# A nanobody against the sulfurtransferase subunit TusB

Our target is TusB from Gammaproteobacteria, a small subunit of a bacterial sulfur-relay complex. The site combines the chain's C-terminal tail, a neighboring helix and a patch of polar and basic residues. The binder is a 116-residue nanobody.

Target sequence: MTGRVHVLSKAPDHPRHQRCLTMLGPGDTLVLTATALKRLAHREPLDGVQAGRILALTEAPENLTLPPGCTAITHAAFVEQVLTAHQPVFW

Starting nanobody: QVQLQESGGGLVQPGGSLRLSCAASGDVDDIYMIGWYRQSPGKQRELVATISEDGYTYHVYSVKGRFTISRENAKNAWYLQMNSLKPEDTGVYYCHARIEGSDSSWGQGTQVTVSS

Predicted structure:
């Protein structure tokens, strides 16, 4: 029942990137850093991801086109809203 | 395992400055985020400032503009520069590391006392 926050900082070609994505469930929140977002601005960056909420860490959301279901969050908002309410897993 | 050791606390008059240091040892490459927390007598430990592995910083409203968290690039050390100190800043200051996975580490704390 209790969802986890997963912070993914590995690029798509890193083994832990795909491992993280396969471990997600519908109650989980996925937070993607800039490195994890590299090469994701394509057709199928988040295909099959089961997380109920997907957040992209960026300080310049106006310069970033995000896939459907992915929302931008600044570092300050991430600290205030996510880290204070959850104990995340860092990948 | 990551071990943290704080230093630089002390007694200072209102308006004064202190620089806290946090030195890390052990599996330091596993550190994803460093934070400074403080605990006043009779209160819960509260966040003061954080710095991410990418260098982005966050400071809580009550210290913004007076405190600055930073990292020493060539060392496994982090700092909290505290300026314009007030009696309300009195407390034990702890360094905290968020580590790969869901693990974390706390230092032993360093006392900061702001008094006339």
């Amino acid at each position: 029942m209790t969802g986890r926050v997963h912070v993914l900082s590995k690029a798509p070609d890193h083994p832990r990137h795909q491992r993280c994505l396969t471990m997600l469930g519908p109650g989980d929140t996925l937070v993607l850093t800039a490195t994890a977002l590299k090469r994701l601005a394509h057709r199928e960056p988040l295909d099959g991801v089961q997380a109920g909420r997907i957040l992209a860490l960026t300080e310049a959301p106006e310069n970033l086109t995000l896939p459907p279901g992915c929302t931008a969050i600044t570092h300050a908002a991430f600290v205030e809203q996510v880290l204070t309410a959850h104990q995340p897993v860092f990948w | 395992q990551v071990q943290l050791q704080e230093s630089g606390g002390g007694l200072v008059q209102p308006g004064g400055s202190l620089r806290l240091s946090c030195a890390a040892s052990g599996d330091v490459d596993d550190i994803y985020m460093i934070g400074w927390y403080r605990q006043s007598p009779g209160k819960q430990r509260e966040l003061v400032a954080t710095i991410s592995e990418d260098g982005y910083t966050y400071h809580v409203y009550s210290v913004k503009g007076r405190f600055t968290i930073s990292r020493e690039n060539a060392k496994n050390a982090w700092y909290l520069q505290m300026n314009s100190l007030k009696p309300e800043d009195t407390g034990v200051y702890y360094c905290h590391a968020r580590i790969e996975g869901s693990d974390s580490s706390w230092g032993q704390g360093t006392q900061v006392t702001v008094s006339s």

Every structure and effect we discuss comes from computer prediction, and none is measured. Numbering runs sequentially along each chain, without an antibody scheme.

At the start, the nanobody's CDR1 loop rests Y32 on target F90 and M33 on target L83. CDR2 sets Y56 and Y58 against the helix region, while CDR3 runs along the tail. We compare each variant with the baseline, the best design up to that point.

## The target's tail

We begin in CDR3 with S102F, which is predicted to destabilize the complex. The serine makes a backbone hydrogen bond with target Q87. With phenylalanine the model cannot place the binder reliably, so poor room for the ring is only a guess.

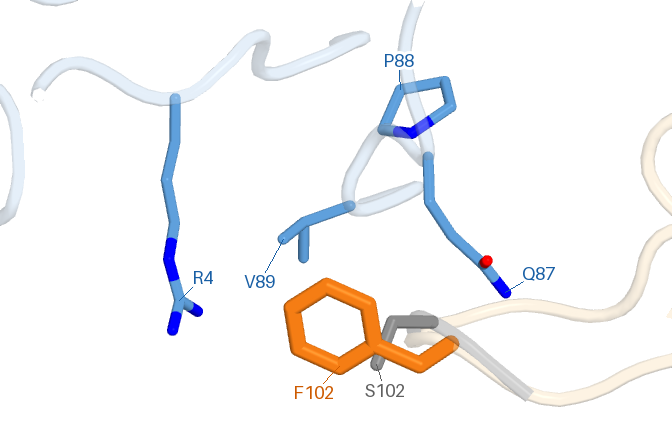
S102F near target R4, Q87, P88 and V89, with the old side chain gray, the new one orange and target residues blue. The close-ups each come from a single predicted structure, whose polar contacts are dashed; the text goes by what most predictions agree on, which may be fewer bonds.

Y32I, in CDR1, comes out far behind in the prediction. The tyrosine lies against target F90, and the isoleucine variant has no dependable pose. A flat ring may suit this aromatic neighbor better than a short, branched chain.

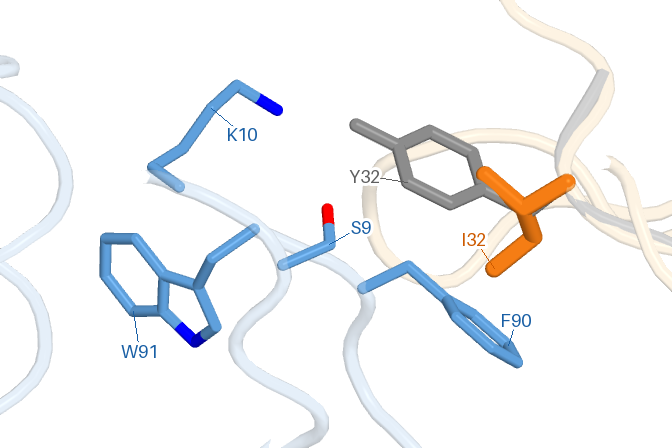
Y32I, overlaid on the baseline pose, near target S9, K10, F90 and W91.

For E100Y with G101L, the predicted effect is large and positive. Binder position 100 trades a salt bridge with target R16 for a hydrogen bond to S9 and packing on F90 and W91. L101 keeps glycine's backbone hydrogen bond with target F90 and adds contact with R16 and W91, though binder S102 loses its bond to Q87. Covering the aromatic tail probably outweighs the lost polar contacts, but we cannot divide the credit. Both changes enter the baseline.

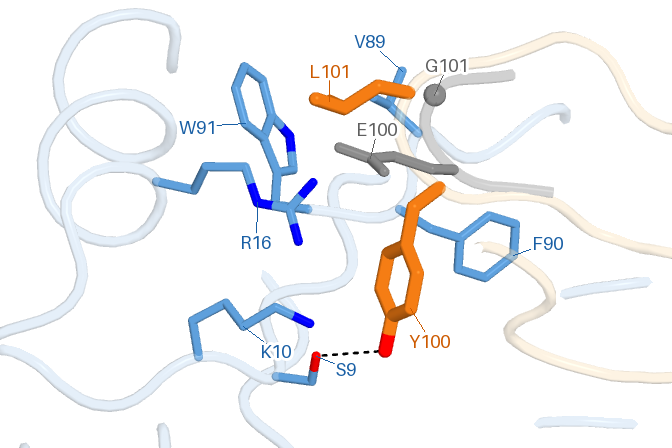
E100Y and G101L among target S9, K10, R16, V89, F90 and W91.

## Between the tail and the helix

Y32W together with Y58T comes out behind in the prediction. The tryptophan keeps target F90 and reaches V7. The threonine touches only target H75, whereas Y58 covers A76, V79 and E80 and hydrogen-bonds to E80. Polar contacts also shift elsewhere, with gains and losses. Uncovering the helix is a plausible cost, although either change could be responsible.

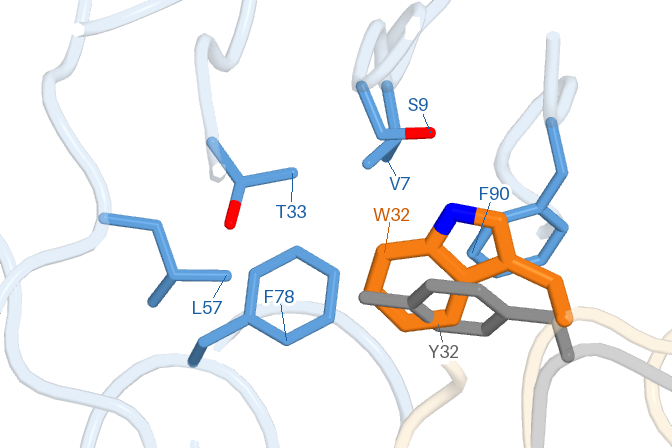
Y32W near target V7, S9, T33, L57, F78 and F90.

M33Y, in CDR1, is predicted to stabilize the complex. Methionine reaches only target L83, while tyrosine also meets F78 and F90, apparently filling the hydrophobic space between helix and tail. Binder Y32 gains hydrogen bonds to target K10 and R16, and binder D30 forms a salt bridge with R16, although Y100 lets go of target S9 and F90. We carry Y33 forward.

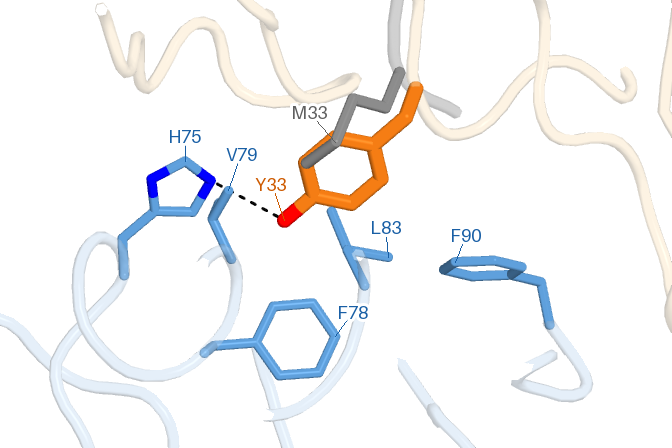
M33Y beside target H75, F78, V79, L83 and F90.

T57D, in CDR2, leaves the prediction essentially unchanged. The threonine has no consistent partner and the aspartate only grazes target H75, so this side chain seems to matter little. We keep threonine.

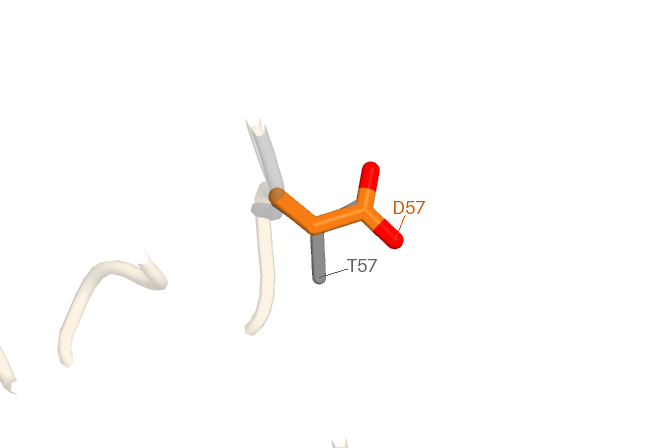
T57D, with no target residue close enough to be drawn.

With Y32E, the predicted effect is strongly negative. By now the binder's tyrosine packs on target F90 and W91 and hydrogen-bonds to K10, R16 and the W91 backbone. Glutamate retains F90 and forms a salt bridge with K10, but loses the rest, and binder E53 loses a hydrogen bond to target S9. One charge pair seems a poor substitute for a ring and hydroxyl serving several neighbors.

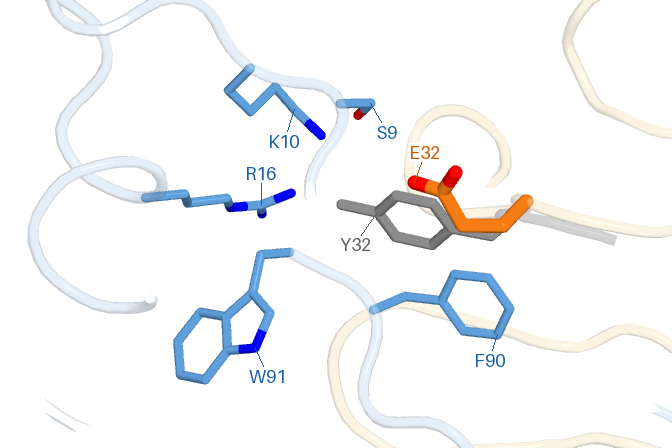
Y32E near target S9, K10, R16, F90 and W91.

D54R paired with R98I is predicted to destabilize the complex greatly. In CDR2, the aspartate skims target T33 and A34, and the arginine rests on A34. In CDR3, isoleucine keeps the packing on target L83 and F90 but cannot make R98's hydrogen bond to the L83 backbone. Binder T50 and E53 also lose contacts. The missing bond may matter, as may added positive charge near a basic patch.

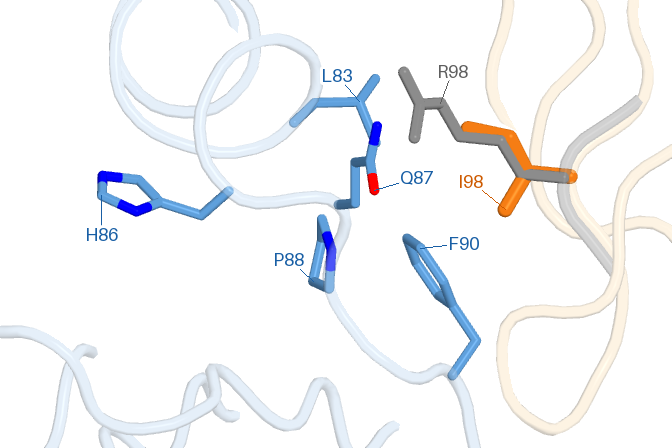
R98I beside target L83, H86, Q87, P88 and F90.

Y33M with R98F comes out behind in the prediction. Methionine again reaches only target L83, and the bonds from binder D30 and Y32 to the basic patch disappear, although Y100 picks up target S9 and K10. F98, like isoleucine, keeps the packing without the backbone bond. Undoing M33Y could account for the setback, so this tells us little about phenylalanine.

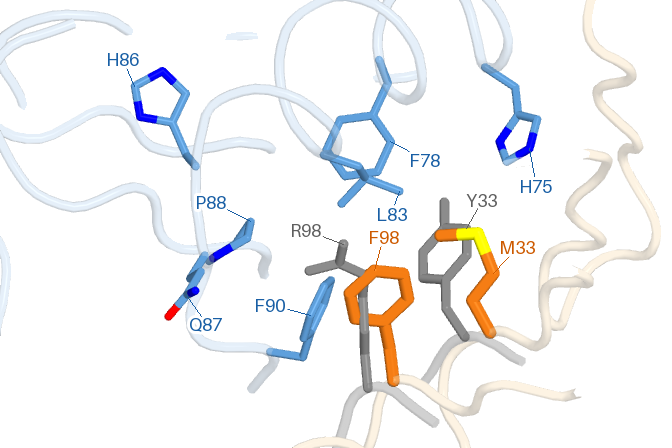
Y33M and R98F near target H75, F78, L83, H86, Q87, P88 and F90.

## CDR2 and the polar patch

For D54W with Y56A, both in CDR2, the predicted effect is positive. Tryptophan lies across target S9, T33 and A34, where aspartate hardly makes contact. Alanine gives up target E59 but stays on H75. Binder E53 gains a salt bridge with target K10, Y32 packs on K10 too, and T57 makes a backbone hydrogen bond with H75. A large ring at one position and less bulk at the other may let the loop settle better. The pair joins the baseline.

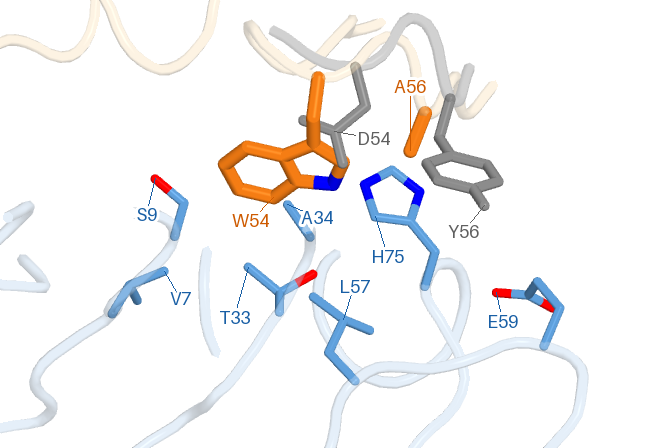
D54W and Y56A among target V7, S9, T33, A34, L57, E59 and H75.

Y33L with Y100V comes out far behind in the prediction. Binder Y33 now packs on target H75, F78, L83 and F90 and hydrogen-bonds to H75, while leucine keeps only L83. V100 retains tyrosine's partners, target R16 and W91. Binder D30, T50 and T57 lose contacts as well. The visible losses point toward position 33, though the smaller valine may contribute.

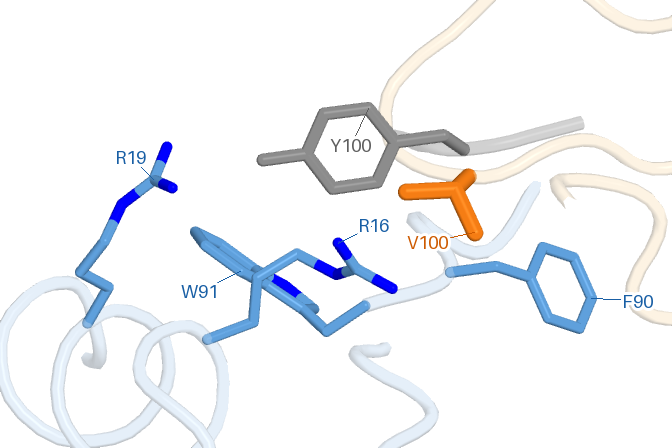
Y100V beside target R16, R19, F90 and W91.

Y32L combined with E53D is predicted to destabilize the complex severely. Leucine holds only target F90, dropping tyrosine's contacts with K10, R16 and W91. Aspartate has glutamate's charge but is one carbon shorter, and it loses both the hydrogen bond to target S9 and the salt bridge with K10. Reach probably matters at both positions.

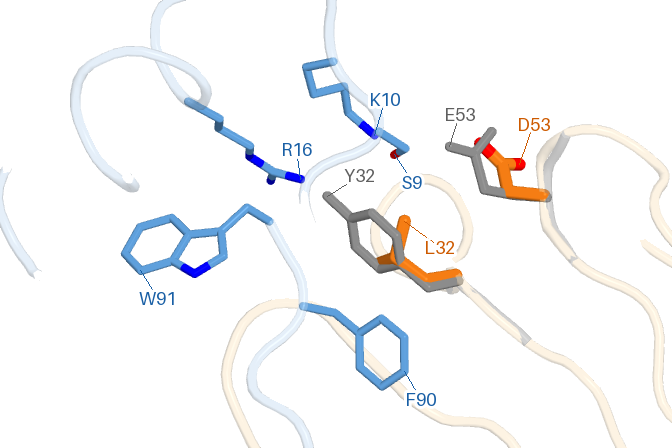
Y32L and E53D near target S9, K10, R16, F90 and W91.

D30E, in CDR1, has no clear predicted effect. Either acid forms the salt bridge with target R16, suggesting that length is less critical here. Binder Y32 and E53 lose contacts with target K10 at no evident cost. Aspartate stays.

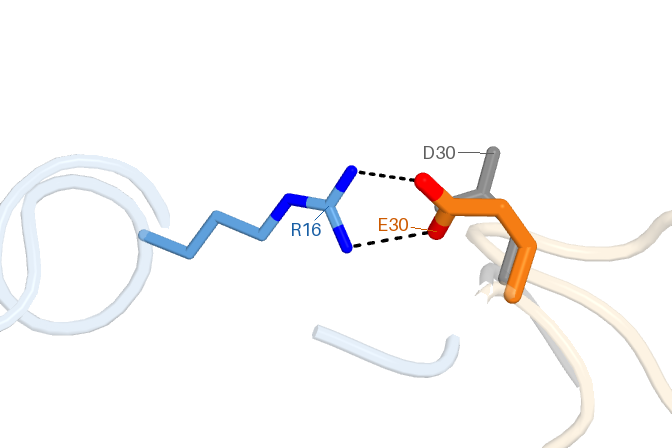
D30E beside target R16.

## CDR3 and the helix face

I99F with Y100W has a large negative predicted effect. In the baseline, binder I99 just brushes target F90, and Y100 packs on R16 and W91. The variant has no trustworthy pose, so we have no new contacts to explain the result.

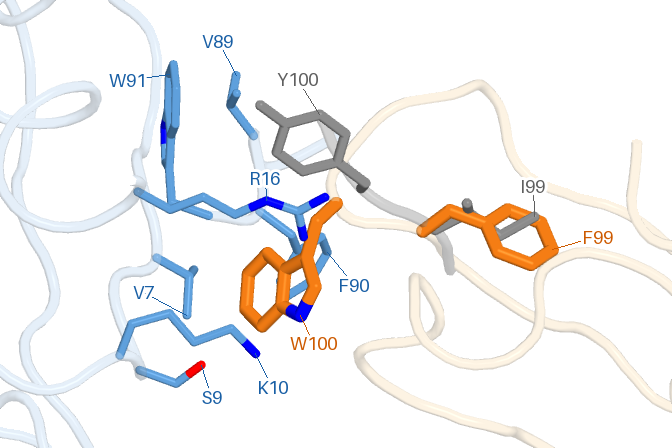
I99F and Y100W, overlaid on the baseline pose, near target V7, S9, K10, R16, V89, F90 and W91.

I99L with Y100W also comes out far behind in the prediction, again without a reliable placement. The shared tryptophan becomes the natural suspect, perhaps too bulky beside target R16 and W91. Both variants also remove binder I99, however, which could help shape the loop.

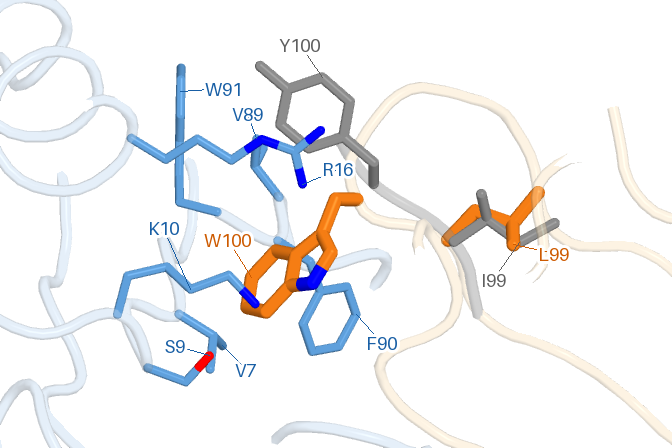
I99L and Y100W, overlaid on the baseline pose, near target V7, S9, K10, R16, V89, F90 and W91.

Y58K, in CDR2, is predicted to destabilize the complex sharply. Lysine might seem a good partner for target E80, but the model finds no convincing arrangement. Tyrosine both hydrogen-bonds to E80 and covers A76 and V79. As with the earlier threonine, losing that flat cover is a plausible cost.

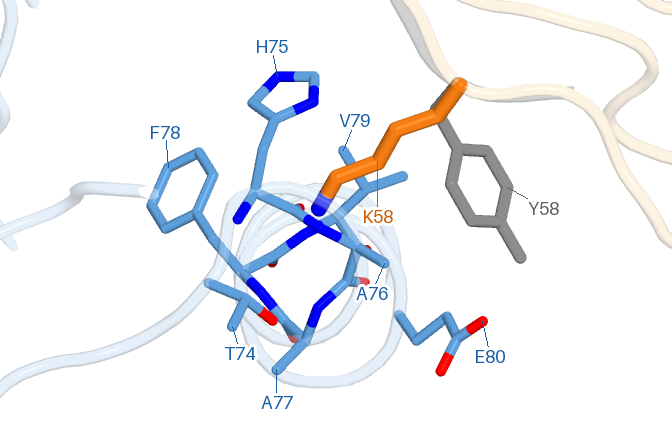
Y58K, overlaid on the baseline pose, near target H75, A76, V79 and E80.

Y33N with R98E falls far behind in the prediction. Binder Y33 and R98 both pack on target L83 and F90, and each contributes a hydrogen bond. The variant's pose is too uncertain to read, but a small amide and an acid are likely poor partners for this hydrophobic surface.

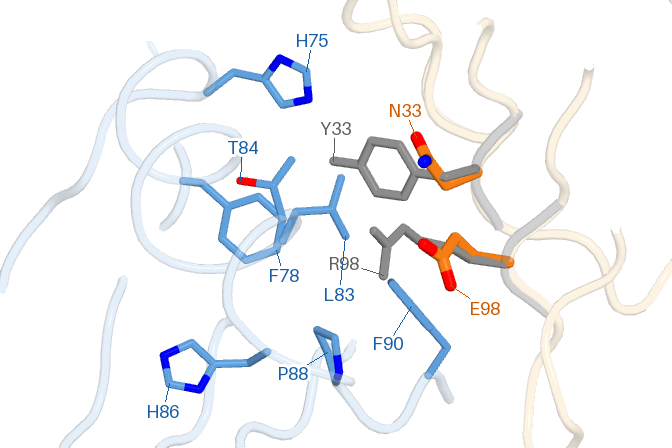
Y33N and R98E, overlaid on the baseline pose, near target H75, F78, L83, T84, H86, P88 and F90.

## What the target wants

The best design carries M33Y, D54W, Y56A, E100Y and G101L. It comes out far ahead of the start in the prediction, with a confidently modelled interface, though whether it really binds is unknown.

Final nanobody: QVQLQESGGGLVQPGGSLRLSCAASGDVDDIYYIGWYRQSPGKQRELVATISEWGATYHVYSVKGRFTISRENAKNAWYLQMNSLKPEDTGVYYCHARIYLSDSSWGQGTQVTVSS

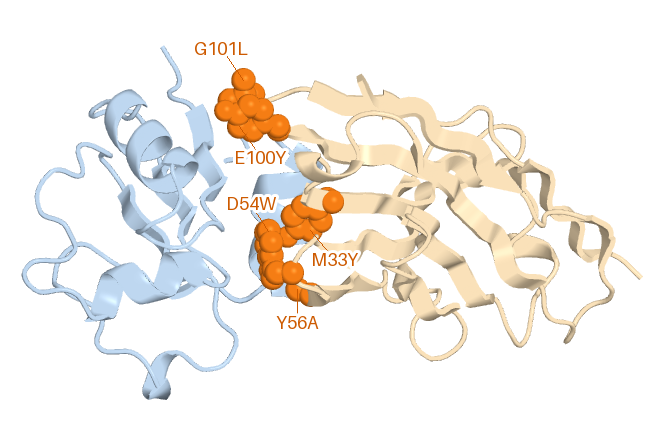
The final complex, with the target pale blue, the binder pale orange and side chains that differ from the start as orange spheres.

The predictions favor tyrosines that combine packing with hydrogen bonding. Binder Y32 links target F90 and W91 to the basic patch, Y33 spans H75, F78, L83 and F90, and Y58 covers the helix while bonding to E80. These positions have the firmest support, each from a single change.

Along the tail, the predictions favor binder Y100 and L101 as a pair over target W91, with the backbone of L101 bonded to F90. Binder R98 offers a long chain for packing and a donor for the target's L83 backbone. In CDR2, W54 over target S9, T33 and A34 is favored together with a small A56. Binder E53 reaches target S9 and K10, and either acid at binder position 30 can meet R16.

The changes to avoid, on these predictions, are aliphatic or charged replacements for the tyrosines at binder positions 32, 33 and 58. Phenylalanine at 102 also fares poorly. Shortening E53, replacing R98 and putting tryptophan at 100 deserve caution, although each appears only alongside another change.